Reading a minibinder interface on a Nocardia RNA polymerase subunit

A tryptophan, the bulkiest of side chains, sat on a loop at this site, in a stretch that continued through arginine, proline, aspartate, serine and histidine. The rest of the site combined strands with further proline-bearing loops. The target was the beta subunit of DNA-directed RNA polymerase from Nocardia, or possibly one domain of it. All structures and effects described here came from a structure prediction model, not from measurement, and real binding may differ.

Target sequence: MGRIVARCGPVWAITMPAVLGHAVKVWMQNGGYKLGPILSHPRSKRWTFIIRPDVPDDVPLFAEMFRFNVSIMRDGATIGLPGPADRGTAFRAWIVRPDSHVRPSGWVIVRAIRDIAAAKRAHRRRAMAYA

Starting binder, 67 residues: QEFPFEFYISKKNSGLTAKQLAILMGIYLENVEVLMEKKGYSKKEFEKYKKEFEKYKKEKIKEYEKQ

Folding the sequences together gives this model.
């Protein structure tokens, strides 16, 4: 436990599986939404999107997101940033660095996740219909 | 303190320029403003916190640039 990283106390974020994170990033870019900073944690295969602090305390929403292995991290959460122990091939790195104060609404990311899931369901239905 | 000033970032390990670090610290401060408002702090209390945070940020960025 010799890892020391920045403690960003009230930094709000949404963390998700890396494959979903890549799909969300592409979805946002295609939709003309600006990205905020994005961190990768390769060992757990997760991406963390830094967001505006605009997601309410909404248990049904959290449960819905949890079904996609998505966690909404609100005030009081600690986000591990790249630090002295993050060397070699399997440590945290920036996918998108903080080059401006711009951060997406958490609702944009929730919408992206919902749309990606809906598109996957529609694809499966079409594949089954032609099989 | 509810919103401590604890930024331990090494230039070698962070993958950030000093400018990017300053932006990240600014994002933190923006979030503190929103959270203080939600918790019932006055704007005056936030402005006092902001003044102290800006002094801390200036010193931290200076330290970072020397690395």
């Amino acid at each position: 436990m010799g890892r020391i990283v920045a403690r960003c106390g009230p930094v709000w974020a949404i963390t998700m599986p890396a494959v979903l994170g890549h799909a969300v990033k592409v979805w946002m870019q295609n939709g003309g939404y600006k990205l905020g900073p994005i961190l990768s944690h390769p060992r757990s295969k997760r991406w963390t999107f830094i967001i505006r602090p605009d997601v309410p305390d909404d248990v049904p929403l959290f449960a819905e997101m949890f079904r996609f292995n998505v966690s909404i991290m609100r005030d009081g959460a600690t986000i591990g940033l790249p630090g002295p122990a993050d060397r070699g091939t399997a440590f945290r790195a920036w996918i998108v660095r903080p080059d401006s104060h711009v951060r997406p609404s958490g609702w944009v990311i929730v919408r992206a996740i919902r749309d990606i899931a809906a598109a996957k369901r529609a694809h499966r239905r079409r594949a089954m219909a032609y099989a | 303190q509810e919103f401590p000033f604890e930024f331990y970032i090494s230039k070698k390990n962070s993958g950030l320029t000093a400018k990017q670090l300053a932006i990240l610290m600014g994002i933190y401060l923006e979030n503190v403003e929103v959270l203080m408002e939600k918790k019932g702090y006055s704007k005056k209390e936030f402005e006092k916190y902001k003044k102290e945070f800006e002094k801390y940020k200036k010193e931290k960025i200076k330290e970072y640039e020397k690395q």

The binder met the target with an N-terminal loop and its first helix. Binder residues 14 to 23 lay along the target loop from Trp94 to His101, while the later helical turns faced the target's Arg103, Pro10, Trp12 and Pro53. A script chose the mutations, all in the binder, and each variant was built on the best design so far, the incumbent.

Judged against the starting design, p.Ile27Ser with p.Lys39Leu conferred greatly diminished predicted binding. Ile27 had rested against the target's His101 and Arg103, whereas Lys39 only grazed its Asp75. The variant could not be placed reliably. Losing the isoleucine's nonpolar bulk was the likelier cause, though the mutations were not tested apart.

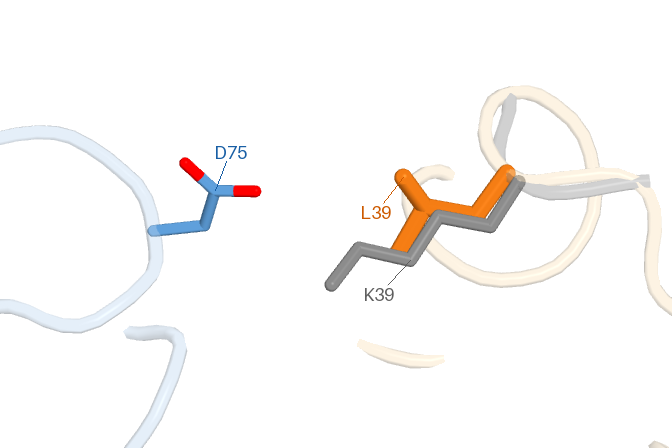
The p.Lys39Leu mutation, laid onto the incumbent's pose near target Asp75, with the old side chain gray, the new one orange and target residues blue. Each close-up shows one of several predicted models, with close polar atoms joined by dashes; some don't hold up in repeat predictions, and the text doesn't count them.

The variant with p.Leu35Tyr and p.Lys39Asn did essentially nothing to modelled binding. Leu35 had lain against the target's Pro10, Trp12 and Asp75. Tyrosine only brushed Asp75, and Asn39 found no lasting partner. The contacts did not explain why the lost packing cost so little.

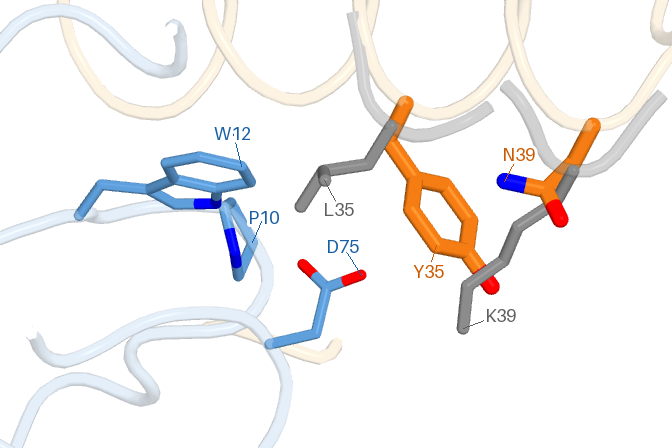
The p.Leu35Tyr and p.Lys39Asn mutations with target Pro10, Trp12 and Asp75.

Together, p.Leu16Tyr and p.Ile23Val were expected to weaken binding severely. Leu16 had nestled against the target's Trp94 and Pro98, and Ile23 had spanned its Pro98 to His101. No dependable pose emerged. A larger ring at one position or a shorter branch at the other could have spoiled the fit to this loop.

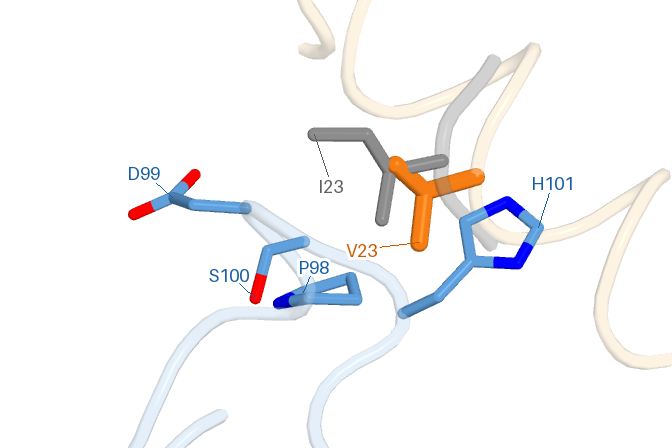
The p.Ile23Val mutation with target Pro98, Asp99, Ser100 and His101.

Versus the incumbent, p.Ile9Val was predicted to bind about equally well. Isoleucine had covered the target's Ala6 and Leu81; valine, a carbon shorter, scarcely reached Leu81. Binder Leu24 now met Leu81, and binder Glu6 formed a backbone hydrogen bond with target Arg7, perhaps in compensation. The starting design stayed.

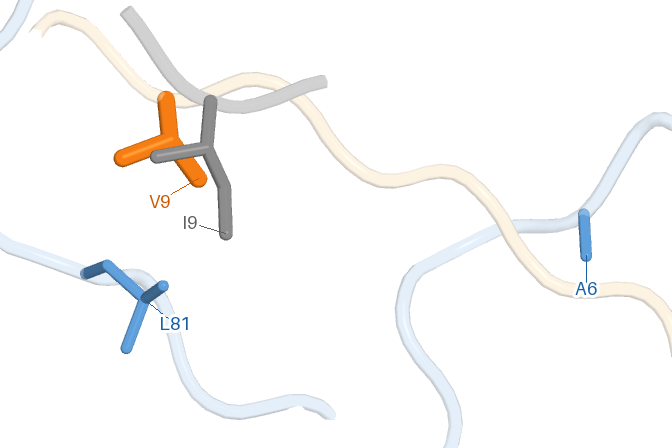
The p.Ile9Val mutation with target Ala6 and Leu81.

Introducing p.Tyr8Asn and p.Gly26Arg strengthened computed binding, and this variant became the incumbent. Tyr8 had only skimmed the target's Ile4 to Ala6, and asparagine made no stable contact. Gly26 had hardly touched target His101, but arginine both lay against it and hydrogen-bonded to it. That new contact was a plausible source of the gain, as was the helix's general preference for arginine over glycine, but neither mutation was isolated. The gain came even though binder Glu6 lost its salt bridge to target Arg7.

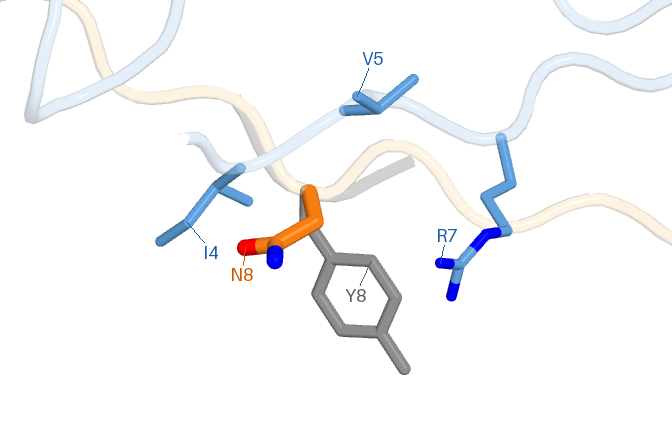
The p.Tyr8Asn mutation with target Ile4, Val5 and Arg7.

With p.Pro4Thr, p.Gly15Tyr and p.Glu30Ser in place, predicted binding fell sharply. Pro4 had been marginal, near target Gly9. The backbone of Gly15 had hydrogen-bonded to target Arg97, and Glu30 had made a hydrogen bond to target His101 and a salt bridge to Arg103. With no trustworthy pose, the damage could not be apportioned.

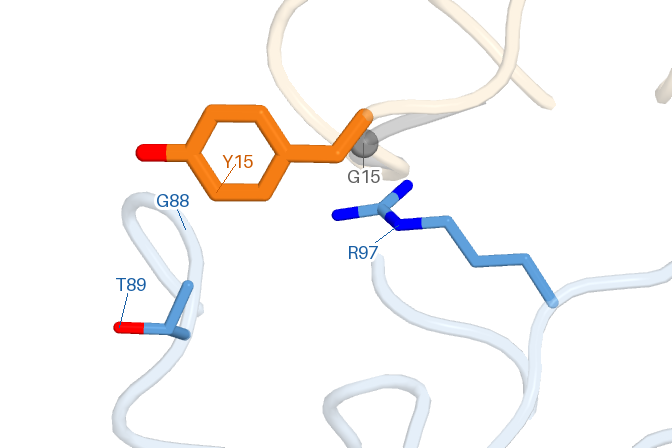
The p.Gly15Tyr mutation, laid onto the incumbent's pose, with target Gly88, Thr89 and Arg97.

Compared with the incumbent, p.Tyr28Arg conferred improved binding in the model and was carried forward. Tyrosine had covered the target strand from Cys8 to Val11, while arginine kept only Cys8 and Gly9. Elsewhere, binder Leu24 reached target Pro98 and binder Asn31 traded target Pro53 for Trp12, although binder Lys38 drew near the like-charged target Arg74. A flexible side chain may have let the helix settle better than the rigid ring had.

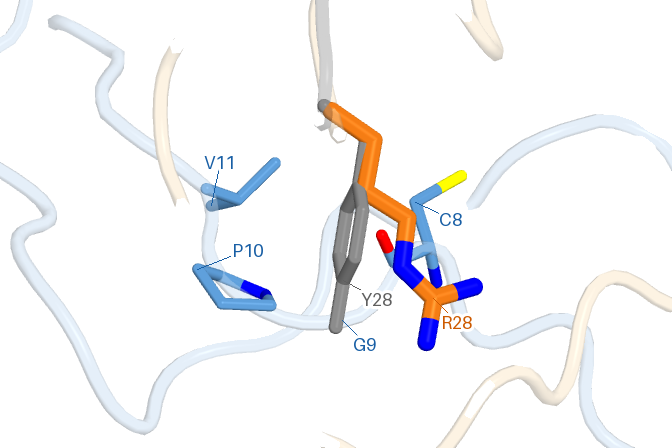
The p.Tyr28Arg mutation with target Cys8, Gly9, Pro10 and Val11.

What p.Leu16Thr and p.Leu35Gln did to predicted binding was reduce it. Threonine exchanged leucine's packing on target Trp94 and Pro98 for a hydrogen bond to Trp94, and glutamine kept only a faint touch on target Asp75. The backbone hydrogen bonds from binder Ser14 and Gly15 to target Trp94 and Arg97 also vanished. Leu16 may therefore have held its neighbours in position, though both mutations removed nonpolar contact.

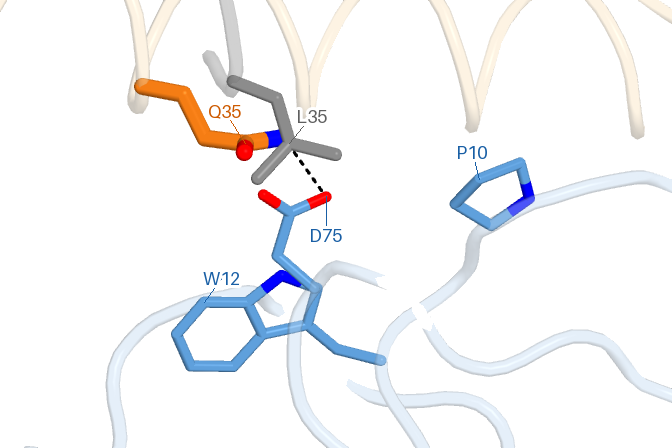
The p.Leu35Gln mutation with target Pro10, Trp12 and Asp75.

On its own, p.Asn13Glu was expected to leave binding unchanged, and it was not adopted. Asparagine had lain against the target's Gly83 and Pro84; glutamate kept Pro84 and formed no salt bridge, so its charge apparently added little.

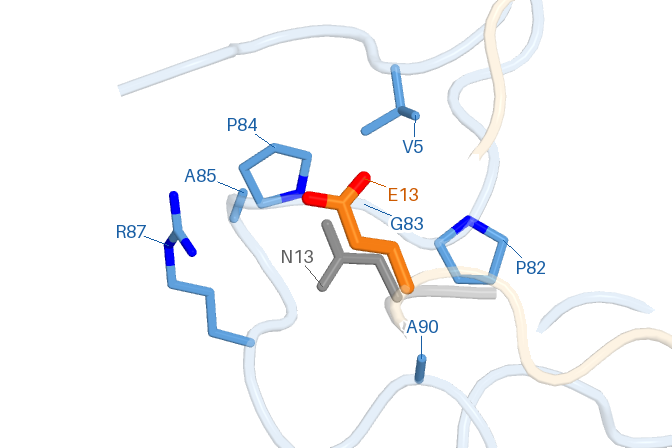
The p.Asn13Glu mutation with target Gly83, Pro84 and nearby residues including Arg87.

The variant carrying p.Ser10Thr and p.Leu35Tyr was predicted to bind much worse. Neither serine nor threonine at binder position 10 held a target contact. Tyr35 leaned on target Asp75 but gave up Pro10 and Trp12. Since that tyrosine had been tolerated earlier, the branched threonine or the changed background may have mattered; the contacts did not settle it.

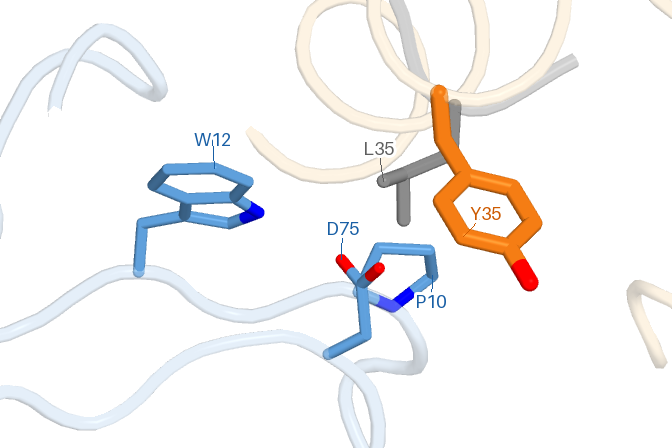
The p.Leu35Tyr mutation with target Pro10, Trp12 and Asp75.

Combining p.Glu6Asp, p.Val34Lys and p.Lys39Gln greatly weakened modelled binding and left no credible pose. Glu6 had only grazed target Arg7, and Lys39 had no regular partner, but Val34 had sat against target Pro53. Putting a charge against that nonpolar ring was one possible cause.

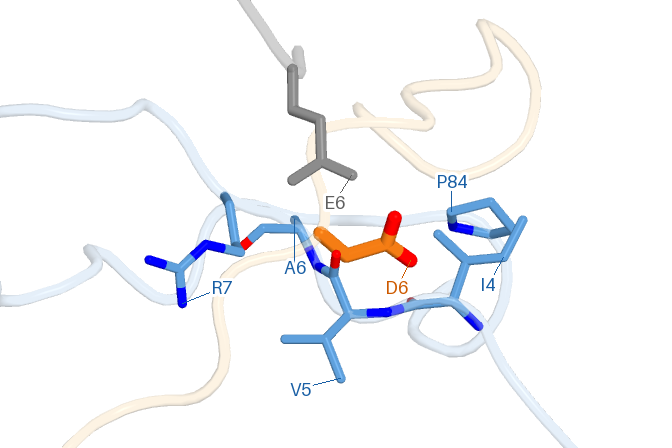
The p.Glu6Asp mutation, laid onto the incumbent's pose, with target Ile4 to Arg7 and Pro84.

With p.Val34Ile in place, computed binding stayed level. Isoleucine met target Pro53 as valine had. The binder shifted, its Asn31 moving from target Trp12 to Pro53, with no net benefit. Either branched nonpolar residue seemed to serve, and valine remained.

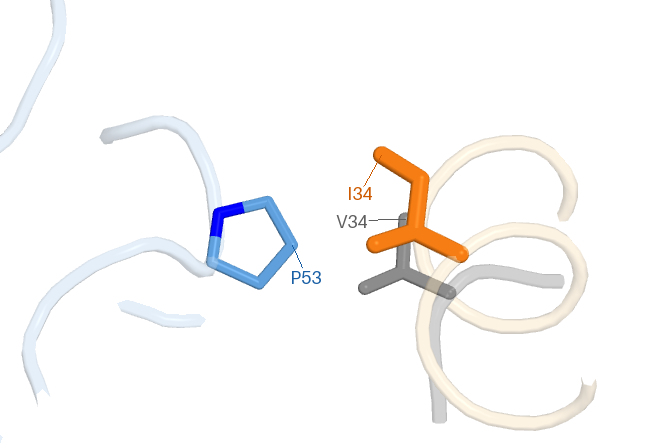
The p.Val34Ile mutation with target Pro53.

Against the incumbent, p.Phe3Gln with p.Gly15Tyr conferred a large predicted loss of binding. Glutamine dropped the phenylalanine's slight contact with target Pro10. Tyr15 kept the backbone hydrogen bond to target Arg97 and added packing on Gly83 and Pro84, but the pose moved and binder Ile9 left target Leu81. Both variants with Tyr15 fared badly, suggesting that this loop needed glycine's small size or flexibility, although each carried other mutations.

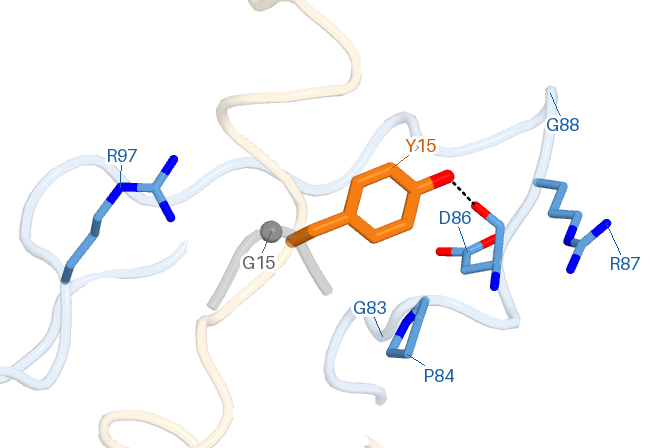
The p.Gly15Tyr mutation with target Gly83, Pro84, Arg97 and neighbouring residues.

The effect of p.Phe3Arg, p.Ser10Ala and p.Glu30Ile on modelled binding was a steep reduction. Neither Arg3 nor Ala10 engaged the target. Ile30 touched target His101 but could supply neither the glutamate's hydrogen bond to it nor the salt bridge to Arg103. The binder shifted, and its Ile23 and Arg26 lost His101. Removing the acid near Arg103 probably contributed, though the loss of Phe3 could have too.

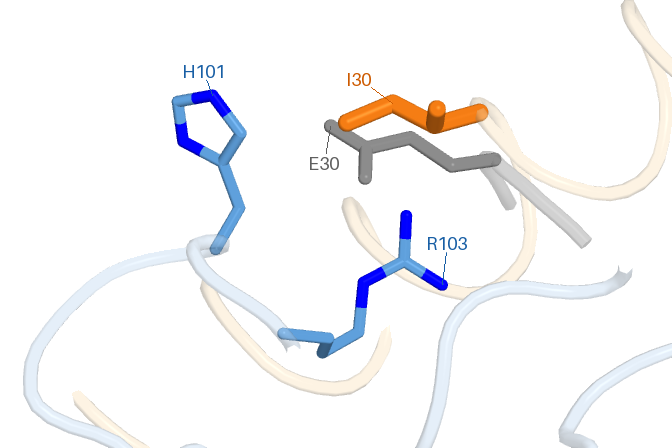
The p.Glu30Ile mutation with target His101 and Arg103.

Jointly, p.Asn13Glu, p.Glu30Asp and p.Asn31Asp were expected to strengthen binding, and the variant became the incumbent. Glu13 lay against target Ala6 and Pro84. The shorter Asp30 hardly reached target His101 and Arg103, but Asp31 took over the salt bridge to Arg103, where asparagine had made a hydrogen bond. Position 31 also left target Pro10 and Trp12 for Pro53. As the pose adjusted, binder Phe7 settled onto target Gly9 and Pro10, while binder Val32 and Leu35 left Pro10 and Arg26 lost its hydrogen bond to target His101. Because Glu13 alone had been neutral, the aspartates were the likelier contributors, perhaps by placing the negative charge better.

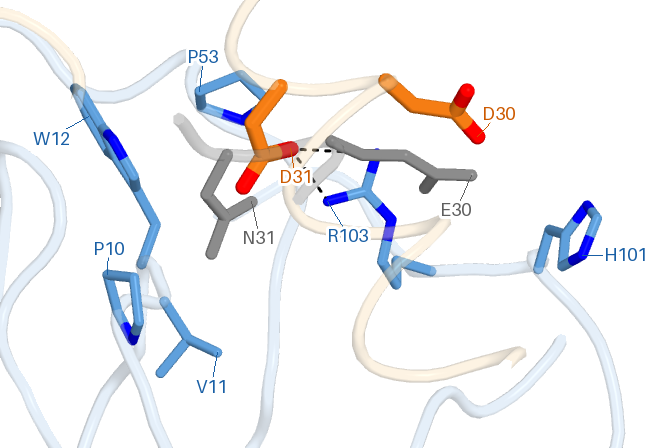
The p.Asn31Asp and p.Glu30Asp mutations with target Pro10, Trp12, Pro53, His101 and Arg103.

Versus that incumbent, the variant with p.Glu6Leu, p.Gln20Met and p.Ile23Ser was predicted to bind worse. Leu6 gained packing and a backbone hydrogen bond at target Gly9. Met20 added contact with target Trp94 but lost the glutamine's hydrogen bond to Asp99. Ser23 replaced most of the isoleucine's broad packing with hydrogen bonds to the target backbone from Pro98 to Ser100. Binder Phe7, Ile9 and Ser14 also lost contacts. Polar groups shed water to form such bonds, so the exchange may not have repaid the nonpolar contact given up.

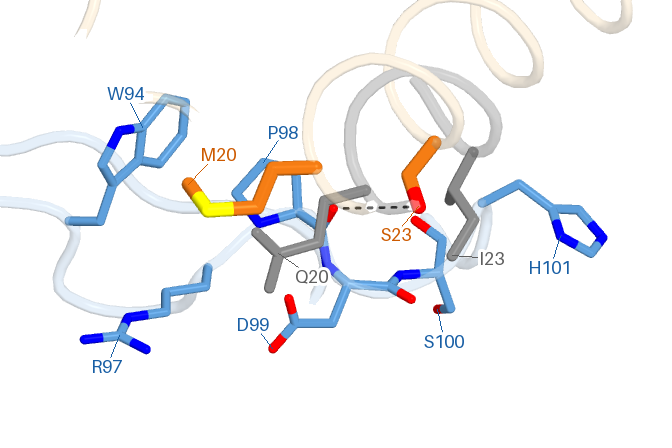
The p.Ile23Ser and p.Gln20Met mutations with target Trp94 and Arg97 to His101.

The p.Pro4Ser mutation weakened computed binding greatly. Proline had only brushed target Pro10, and serine made no lasting contact, but binder Phe7 also came off Pro10. So small a direct contact hardly explained the loss. Proline restricts the backbone and may have shaped the binder's loop, which would also fit the poor result of the variant containing Thr4.

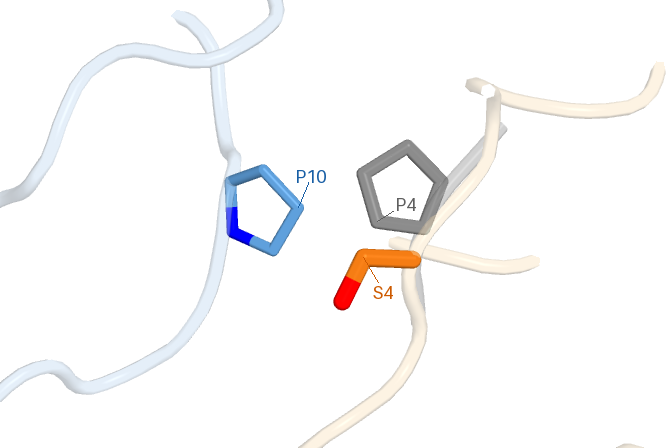
The p.Pro4Ser mutation with target Pro10.

With p.Glu6Arg in place, predicted binding held steady. Glutamate had grazed target Gly9 and Pro10, and arginine grazed only Pro10. Tolerance of a charge reversal suggested that this side chain had little role at the interface. The incumbent stayed.

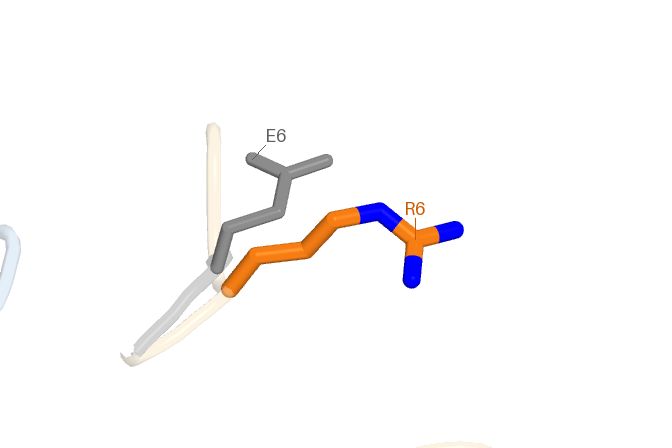
The p.Glu6Arg mutation, with no target residue close enough to be drawn.

The best design overall carried p.Tyr8Asn, p.Asn13Glu, p.Gly26Arg, p.Tyr28Arg, p.Glu30Asp and p.Asn31Asp. It was predicted to bind far better than the start, with a confidently modelled interface.

Final binder: QEFPFEFNISKKESGLTAKQLAILMRIRLDDVEVLMEKKGYSKKEFEKYKKEFEKYKKEKIKEYEKQ

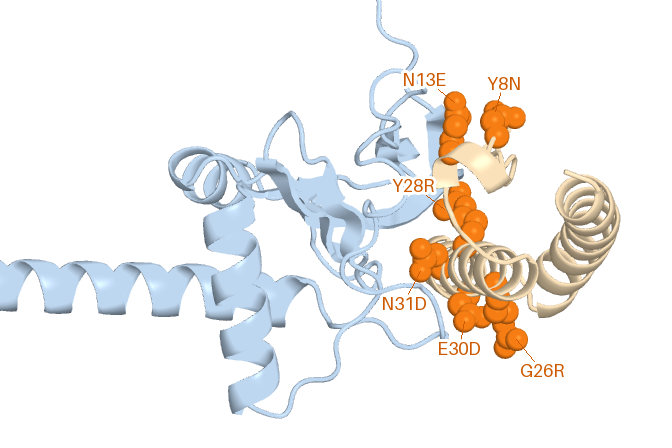
The final complex, with the target pale blue, the binder pale orange and side chains that differ from the start as orange spheres.

On the target loop from Trp94 to His101, the predictions favored nonpolar binder residues of the right size: Leu16 against Trp94 and Pro98, Ile23 along Pro98 to His101, and Ile27 against His101 and Arg103. Hydrogen bonds from the binder's Ser14 and Gly15 backbone and from Gln20 accompanied this packing, and binder Arg26 lay against target His101. They also favored an acid within reach of target Arg103, finally binder Asp31, and valine or isoleucine at binder position 34 against target Pro53. Binder Phe7 covered the target strand around Pro10, where arginine did better than tyrosine at binder position 28. Binder Leu35 met target Trp12 and Pro53, though its importance remained uncertain.

The predictions argued most directly against replacing binder Pro4 with serine. Less certainly, since these mutations came in groups, they disfavored a bulky residue at binder position 15, small polar residues at 16, 23 or 27, lysine at 34, and leaving target Arg103 without an acidic partner.